# Mutating a minibinder against a DUF3795 domain-containing protein

Target, a DUF3795 domain-containing protein: MNIKTSNAELIAPCGIDCGPCPIRRAPFDSDAAEELVSWFKENKWLEEQEGIGEIISKGMYCKGCRSDRKALHWSPDCRILECCVYEKELDYCYECSEFVCDRLEEWRKENSGHKKALKRLKKLKKKN

Starting binder: HGDEDEDDDDDDEVDEEEAFRRFLRRLLHNGNFSAKVKGELRKILSAFNRGDYEYMRELMKEIMNNSEDEETRAIIFRMMMFMFFLHYQAQQ

Predicted complex (target, then binder):
């Protein structure tokens, strides 16, 4: 059994936890789908008769950063993913000798989700 | 240049509106997009900066539905998903 937990394996190189994210879960979790659909309808971006099928057909979901380089990501040109995983062949940015780099410092300032993600990486580094 | 001497804002207080504005500016500065696509992004940013959120949402929908350019549609979808991400993160 995979005791390391799916949470550890769903944490992106940048530290975002994709495990509970509705954008990733919507194709297979009806509660996540309802949450995403309701929000799109509130913003008038889905018609009243449309639902999760429209979101899926338009590719408005994400597979997460961990397994499928070619899978749908809501940010397919992410410089953090490219640098960490594909150029430096690391699993997490905290493994980089330049951690915390200028790119991460600027990225952290962009929103609370990114700030939380960097804090998560720092905690993971301490356990390393 | 001494911009680092300017005090950083309190990063612990994140505003969804400012986060979206930063995201859009980053797309404009870092994106490898055509001039047409950047023009559409600037229109959206302008509406957002004026507080005309209804027009912004209508513009995003119009571009998504009517653009023949798949790159433009994909960027609009990314903006919509990013707005949801910000909404979701604000809830914890």
């Amino acid at each position: 059994m995979n005791i390391k937990t799916s949470n550890a394996e769903l944490i992106a190189p940048c530290g975002i936890d994709c495990g509970p994210c509705p954008i990733r879960r919507a194709p297979f979790d009806s509660d996540a789908a309802e949450e995403l659909v309701s929000w799109f309808k509130e913003n008038k971006w889905l018609e009243e008769q449309e639902g999760i099928g429209e979101i899926i057909s338009k590719g408005m979901y994400c597979k997460g950063c961990r397994s499928d380089r070619k899978a749908l990501h809501w940010s397919p040109d992410c410089r953090i993913l490219e640098c960490c995983v594909y150029e430096k062949e690391l699993d997490y940015c905290y493994e980089c000798s330049e951690f915390v780099c200028d790119r991460l410092e600027e990225w952290r300032k962009e929103n609370s989700g990114h700030k939380k993600a960097l804090k998560r990486l720092k905690k993971l580094k301490k356990k390393n | 240049h001494g911009d680092e001497d300017e005090d950083d804002d309190d990063d612990d207080e994140v505003d969804e509106e400012e986060a979206f504005r930063r995201f859009l500016r980053r797309l404009l500065h870092n994106g490898n997009f055509s001039a047409k696509v950047k023009g559409e992004l600037r229109k959206i940013l302008s509406a957002f900066n004026r507080g005309d959120y209804e027009y912004m949402r209508e513009l995003m929908k119009e571009i998504m539905n009517n653009s023949e350019d798949e790159e433009t549609r994909a960027i609009i979808f990314r903006m919509m998903m990013f707005m949801f991400f910000l909404h979701y993160q604000a809830q914890q």

All structures and binding effects described here are computed, not measured.

## R57F + F77N

Binder R57 rests against target N43 and W45, its backbone hydrogen-bonding to W45, while F77 covers target K58 and M60. This design is a poorer predicted binder than the start. F57 only grazes its partners and N77 keeps just target M60, so lost packing at either site could be responsible.

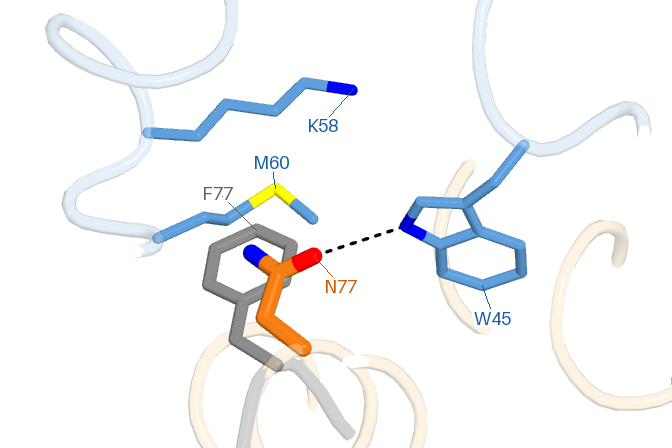
F77N beside target W45, K58 and M60, with the old side chain gray, the new one orange and target residues blue. Here and below, any dashes link polar atoms that lie close in one sampled model; some don't hold up in repeat predictions, and the text doesn't count them.

## R22L + M81Q + F82L + L86H

Binder M81 sits among target I23, M60, Y61 and W74. F82 touches target W74, L86 meets N111, and R22 is peripheral. Predicted affinity falls. L82 and H86 keep those partners, but Q81 retains only target M60, adding a hydrogen bond to its backbone. Glutamine probably fills this hydrophobic pocket less well.

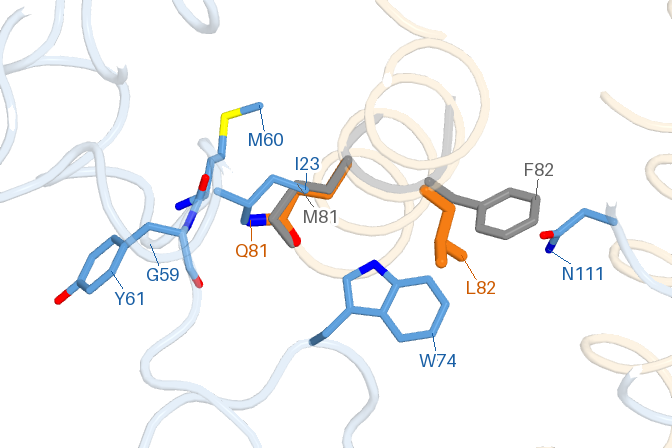
M81Q and F82L with target I23, M60, Y61 and W74.

## D8N + F84P + Y88M + Q91R

Binder F84 nestles among target P22, I23, E35, L36 and W39, and Y88 lies along P20 to P22. D8 and Q91 make little contact. The design comes out far behind in the prediction. The binder shifts, and none of the new residues holds the target, likely because proline distorts helix 4 and removes a well-packed ring.

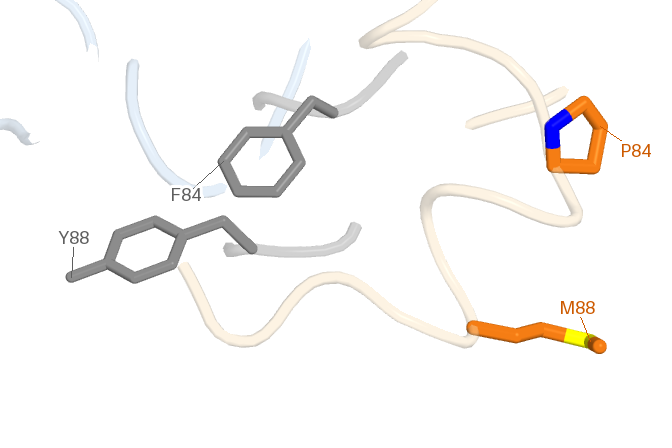
F84P and Y88M, with the old binder overlaid on the new pose.

## L86P + H87M

Binder L86 leans on target N111, and H87 on target W39. The predicted effect is strongly negative. Both contacts disappear as the binder moves. Proline cannot donate a helical hydrogen bond, making it the likelier culprit.

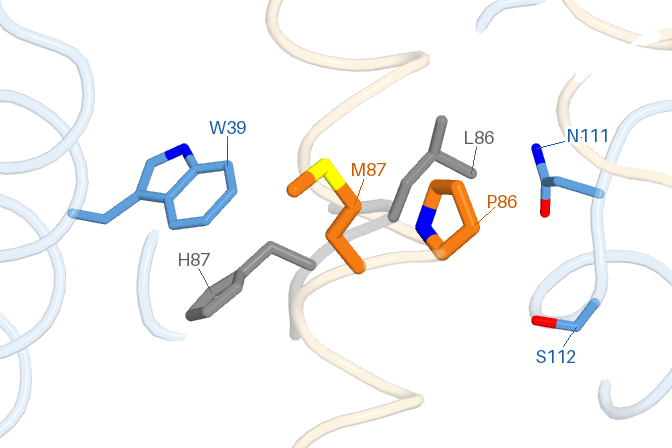
L86P and H87M near target W39, N111 and S112.

## F23Y + R26W + M81R + F84W

Binder F23 grazes target W74, R26 forms a salt bridge with target E110, and M81 and F84 occupy their pockets. Predicted binding is about unchanged. W84 keeps the old ring's partners, W26 moves to target D77, and Y23 has no stable contact. R81 touches target I23 and hydrogen-bonds to the G59 backbone, so its long chain may partly substitute for methionine.

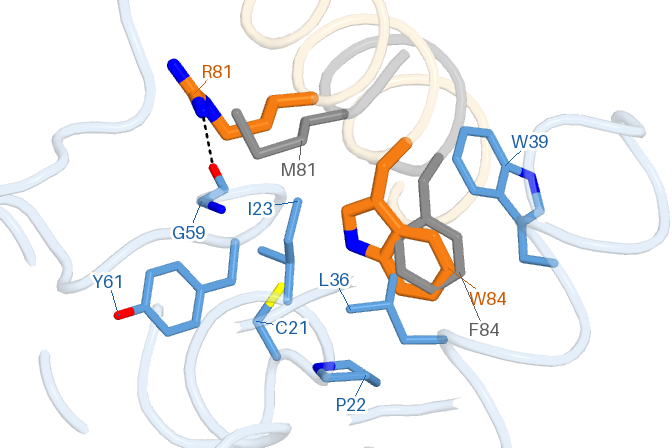
F84W and M81R with target P22, I23, W39 and G59.

## D11S + K61Y

Binder K61 pairs with target E47 and hydrogen-bonds to the K44 backbone, while D11 skims target K115. The design comes out roughly level in the prediction. S11 is disengaged, but Y61 lies against target W45 and hydrogen-bonds to E47, plausibly offsetting the lost salt bridge.

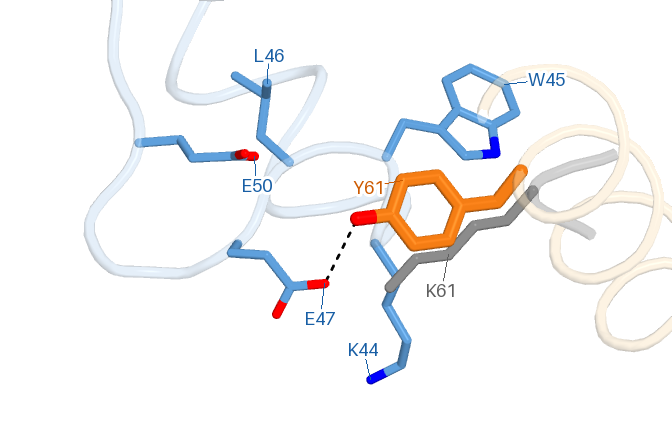
K61Y beside target K44, W45 and E47.

## D8Y + V14N + F77I + M80W

Binder M80 contacts target F40, W45 and M60, F77 covers K58 and M60, and V14 touches S112. D8 has no partner. The mutations are predicted to diminish binding. I77 and W80 keep the same neighbors, but N14 releases target S112 and binder R57 loses its backbone bond to W45. The bulky tryptophan may disturb the fit there.

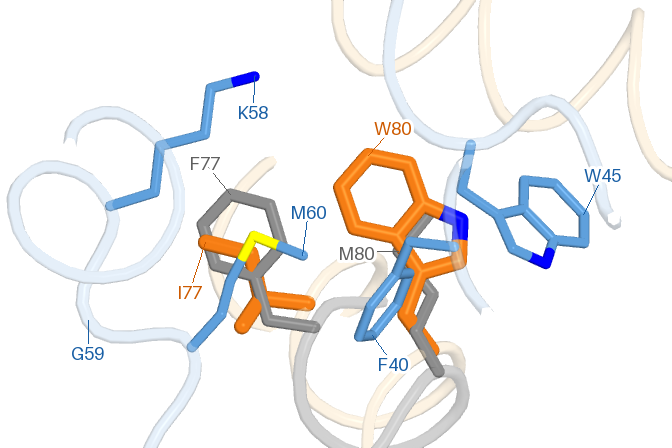
M80W and F77I with target F40, W45, K58 and M60.

## M80Q + F85L + H87F + Y88F

Binder M80 meets target F40, W45 and M60, F85 meets I16 and H114, H87 touches W39, and Y88 bonds to the P20 backbone. Predicted affinity falls sharply. Q80 loses target M60, L85 moves to I23 and W74, F87 hardly reaches W39, and F88 turns to E35. Reduced hydrophobic bulk at 80 and 85 is a plausible cause.

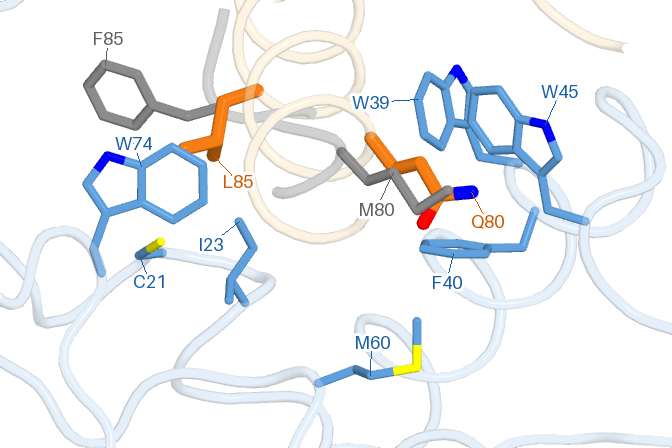
M80Q and F85L with target I23, F40, W45 and W74.

## R26K + F85W

Binder R26 pairs with target E110, and F85 sits against target I16 and H114. The result is a better predicted binder and replaces the start as the working design. K26 preserves the salt bridge, while W85 keeps both partners and adds target I23, N111 and G113. The larger ring probably fills this site more completely, although new salt bridges from binder D10 and D12 may also help.

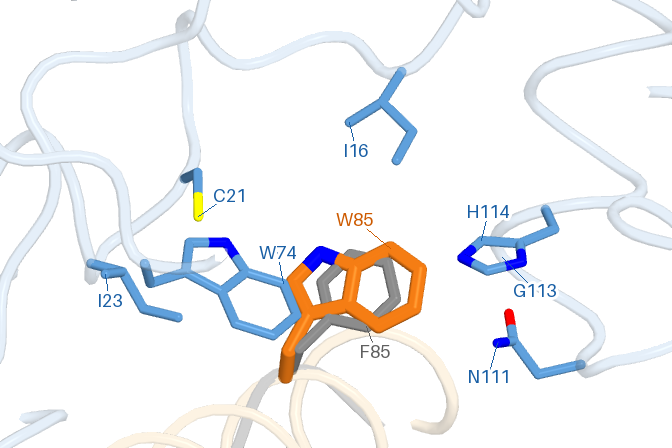
F85W among target I16, I23, N111, G113 and H114.

## K61E + Q92H

Binder K61 forms a salt bridge with target E47, and Q92 brushes target K116. The predicted effect is negative. The H92 backbone gains a hydrogen bond to K116, but E61 puts a negative charge beside E47, and repulsion likely outweighs that gain.

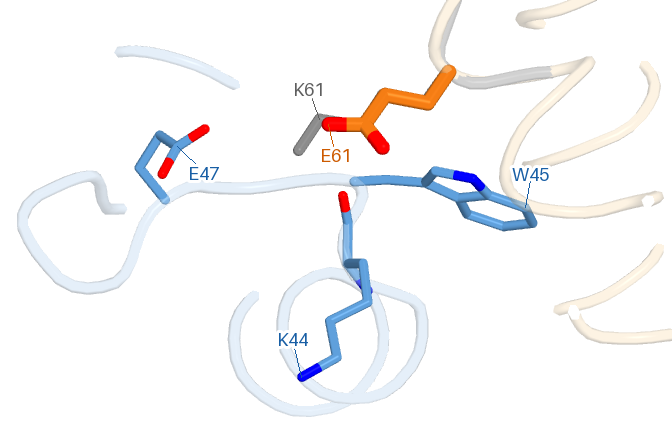
K61E beside target K44, W45 and E47.

## R57W + R78Y

Binder R57 engages target N43 and W45, while R78 hydrogen-bonds to target S75 and pairs with D77. This design comes out behind in the prediction. Both rings add packing, W57 with target W39 and Y78 with W74 to P76. That apparently fails to repay the lost backbone bond to W45 or the lost salt bridge.

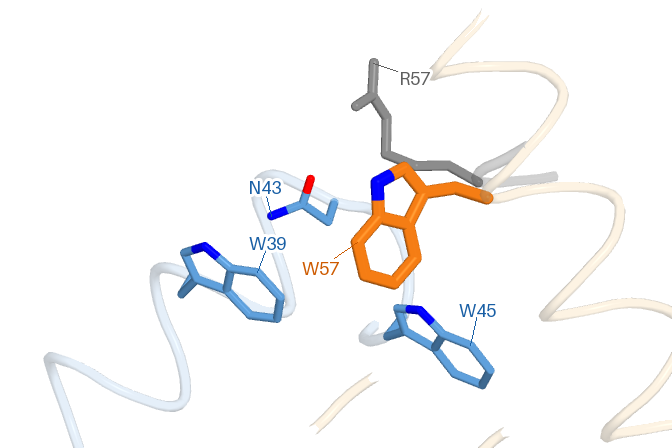
R57W with target W39, N43 and W45.

## D10H + E13D

In the binder's acidic loop, D10 pairs with target K115 and E13 touches target S112. Predicted affinity stays about the same. H10 lets go and D13 takes over the salt bridge, suggesting that these acids can stand in for one another.

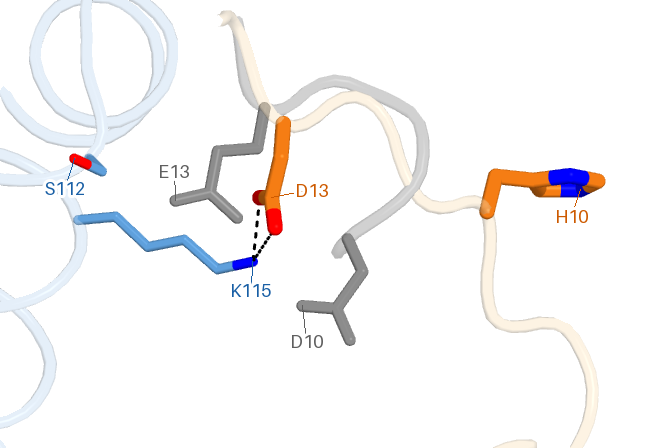
E13D and D10H near target S112 and K115.

## F77A + R78Q + H87Y + Y88R

Binder F77 covers target K58 and M60, R78 engages S75 and D77, H87 touches W39, and Y88 meets P20 and P22. Together the mutations are predicted to boost binding, and all four join the working design.

R88 keeps target P22 and forms a salt bridge with E35. Q78 hydrogen-bonds to the target H73 backbone and rests on W74 and P76, while Y87 stays on W39. A77 makes little contact, but binder M64 and N65 now reach target K58, perhaps because alanine leaves room for helix 3. No single mutation can be credited.

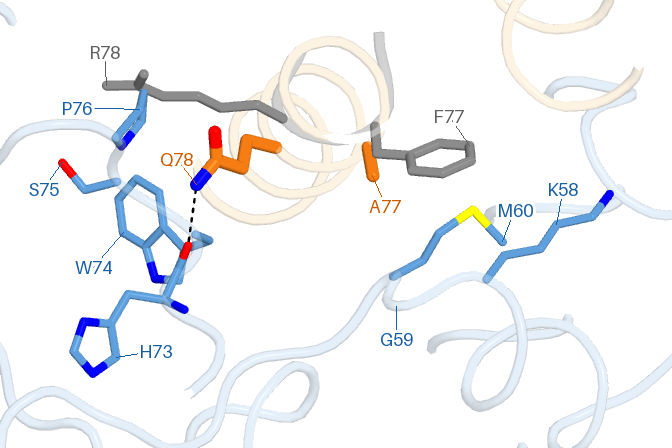
R78Q and F77A with target K58, M60, H73, W74 and P76.

## M80P + M81P

Binder M80 lies against target F40 and W45, and M81 against I23, M60, Y61 and W74. This is a far poorer predicted binder. It cannot be placed reliably on the target, probably because consecutive prolines break helix 4 and remove central hydrophobic contacts.

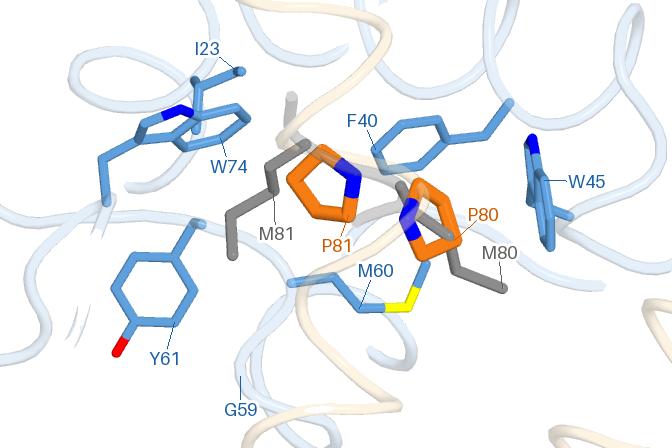
M81P and M80P with target I23, F40, W45 and W74.

## A19Q + M81F + Y87R + Q89L

Binder M81 fills its pocket, Y87 touches target W39, Q89 meets G113, and A19 is peripheral. Predicted affinity falls. F81 adds target L72, R87 trades W39 for a salt bridge with E42, and L89 takes over N111 from binder L86. Losing ring packing at 87 or crowding at 81 may matter, but the contacts do not settle it.

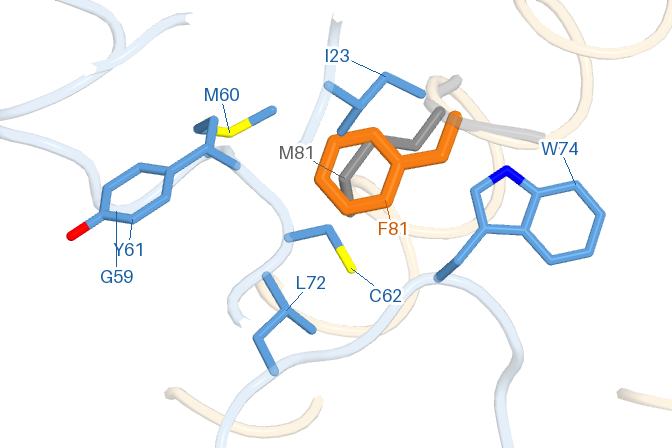
M81F among target I23, M60, Y61, L72 and W74.

## R57L + F84M

Binder R57 holds target N43 and W45, and F84 fills the pocket around target P22, L36 and W39. The mutations are predicted to diminish binding greatly. No dependable complex emerges, so the new contacts are unknown. Flexible methionine may be a poor substitute for a flat ring, though R57L could share the blame.

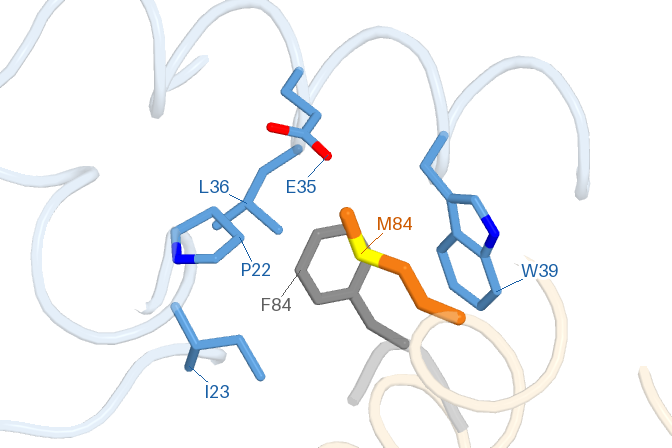
F84M with target P22, I23, E35, L36 and W39.

## L27I + R57L + K61R + A77E

Binder R57 contacts target N43 and W45, and K61 contacts W45 and E47. L27 grazes target P76, and A77 skims K58 to M60. The design comes out far behind in the prediction. L57 loses target W45, R61 leaves E47 for the N43 backbone, and I27 has no stable partner. E77 presses on target M60, while binder M64 loses that residue and N65 loses target K58. Removing R57 and placing a charge against a hydrophobic side chain are both plausible costs.

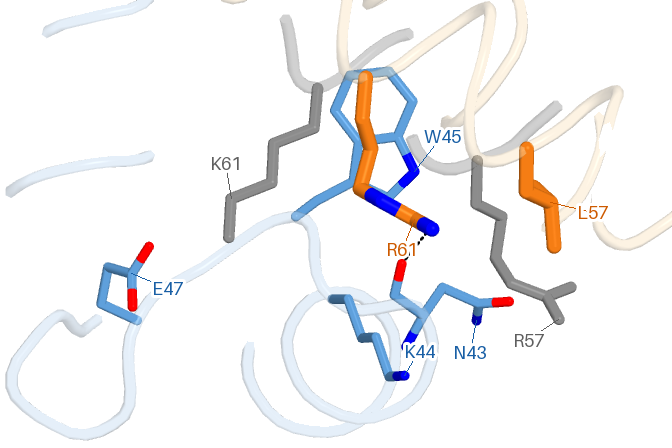
K61R and R57L beside target N43, K44, W45 and E47.

## R26K + F77A + R78Q + F85W + H87Y + Y88R

The best predicted binder overall carries these mutations: HGDEDEDDDDDDEVDEEEAFRRFLRKLLHNGNFSAKVKGELRKILSAFNRGDYEYMRELMKEIMNNSEDEETRAIIAQMMMFMFWLYRQAQQ

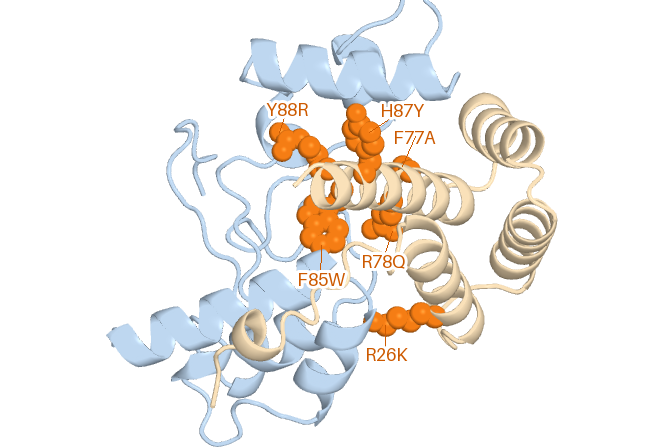
The final complex, with the target pale blue, the binder pale orange and side chains changed from the start as orange spheres.

## What the predictions favor

The predictions favor an unbroken helix 4 with a hydrophobic face. Methionines at binder 80 and 81 suit the surface around target F40, W45 and W74. Position 84 appears to need an aromatic ring, phenylalanine or tryptophan, and the best design has tryptophan at 85 and tyrosine at 87 against target W39. Alanine at 77, glutamine at 78 and arginine at 88, facing target E35, are favored in combination with that tyrosine.

Around this core, the predictions favor keeping binder R57 beside target W45, lysine at 26 opposite target E110, and lysine or tyrosine at 61 opposite target E47. They disfavor proline in helix 4, acids at 61 or 77, glutamine at 80 or 81, and hydrophobic replacements for R57. Every mutation comes with others, so each of these preferences is an inference.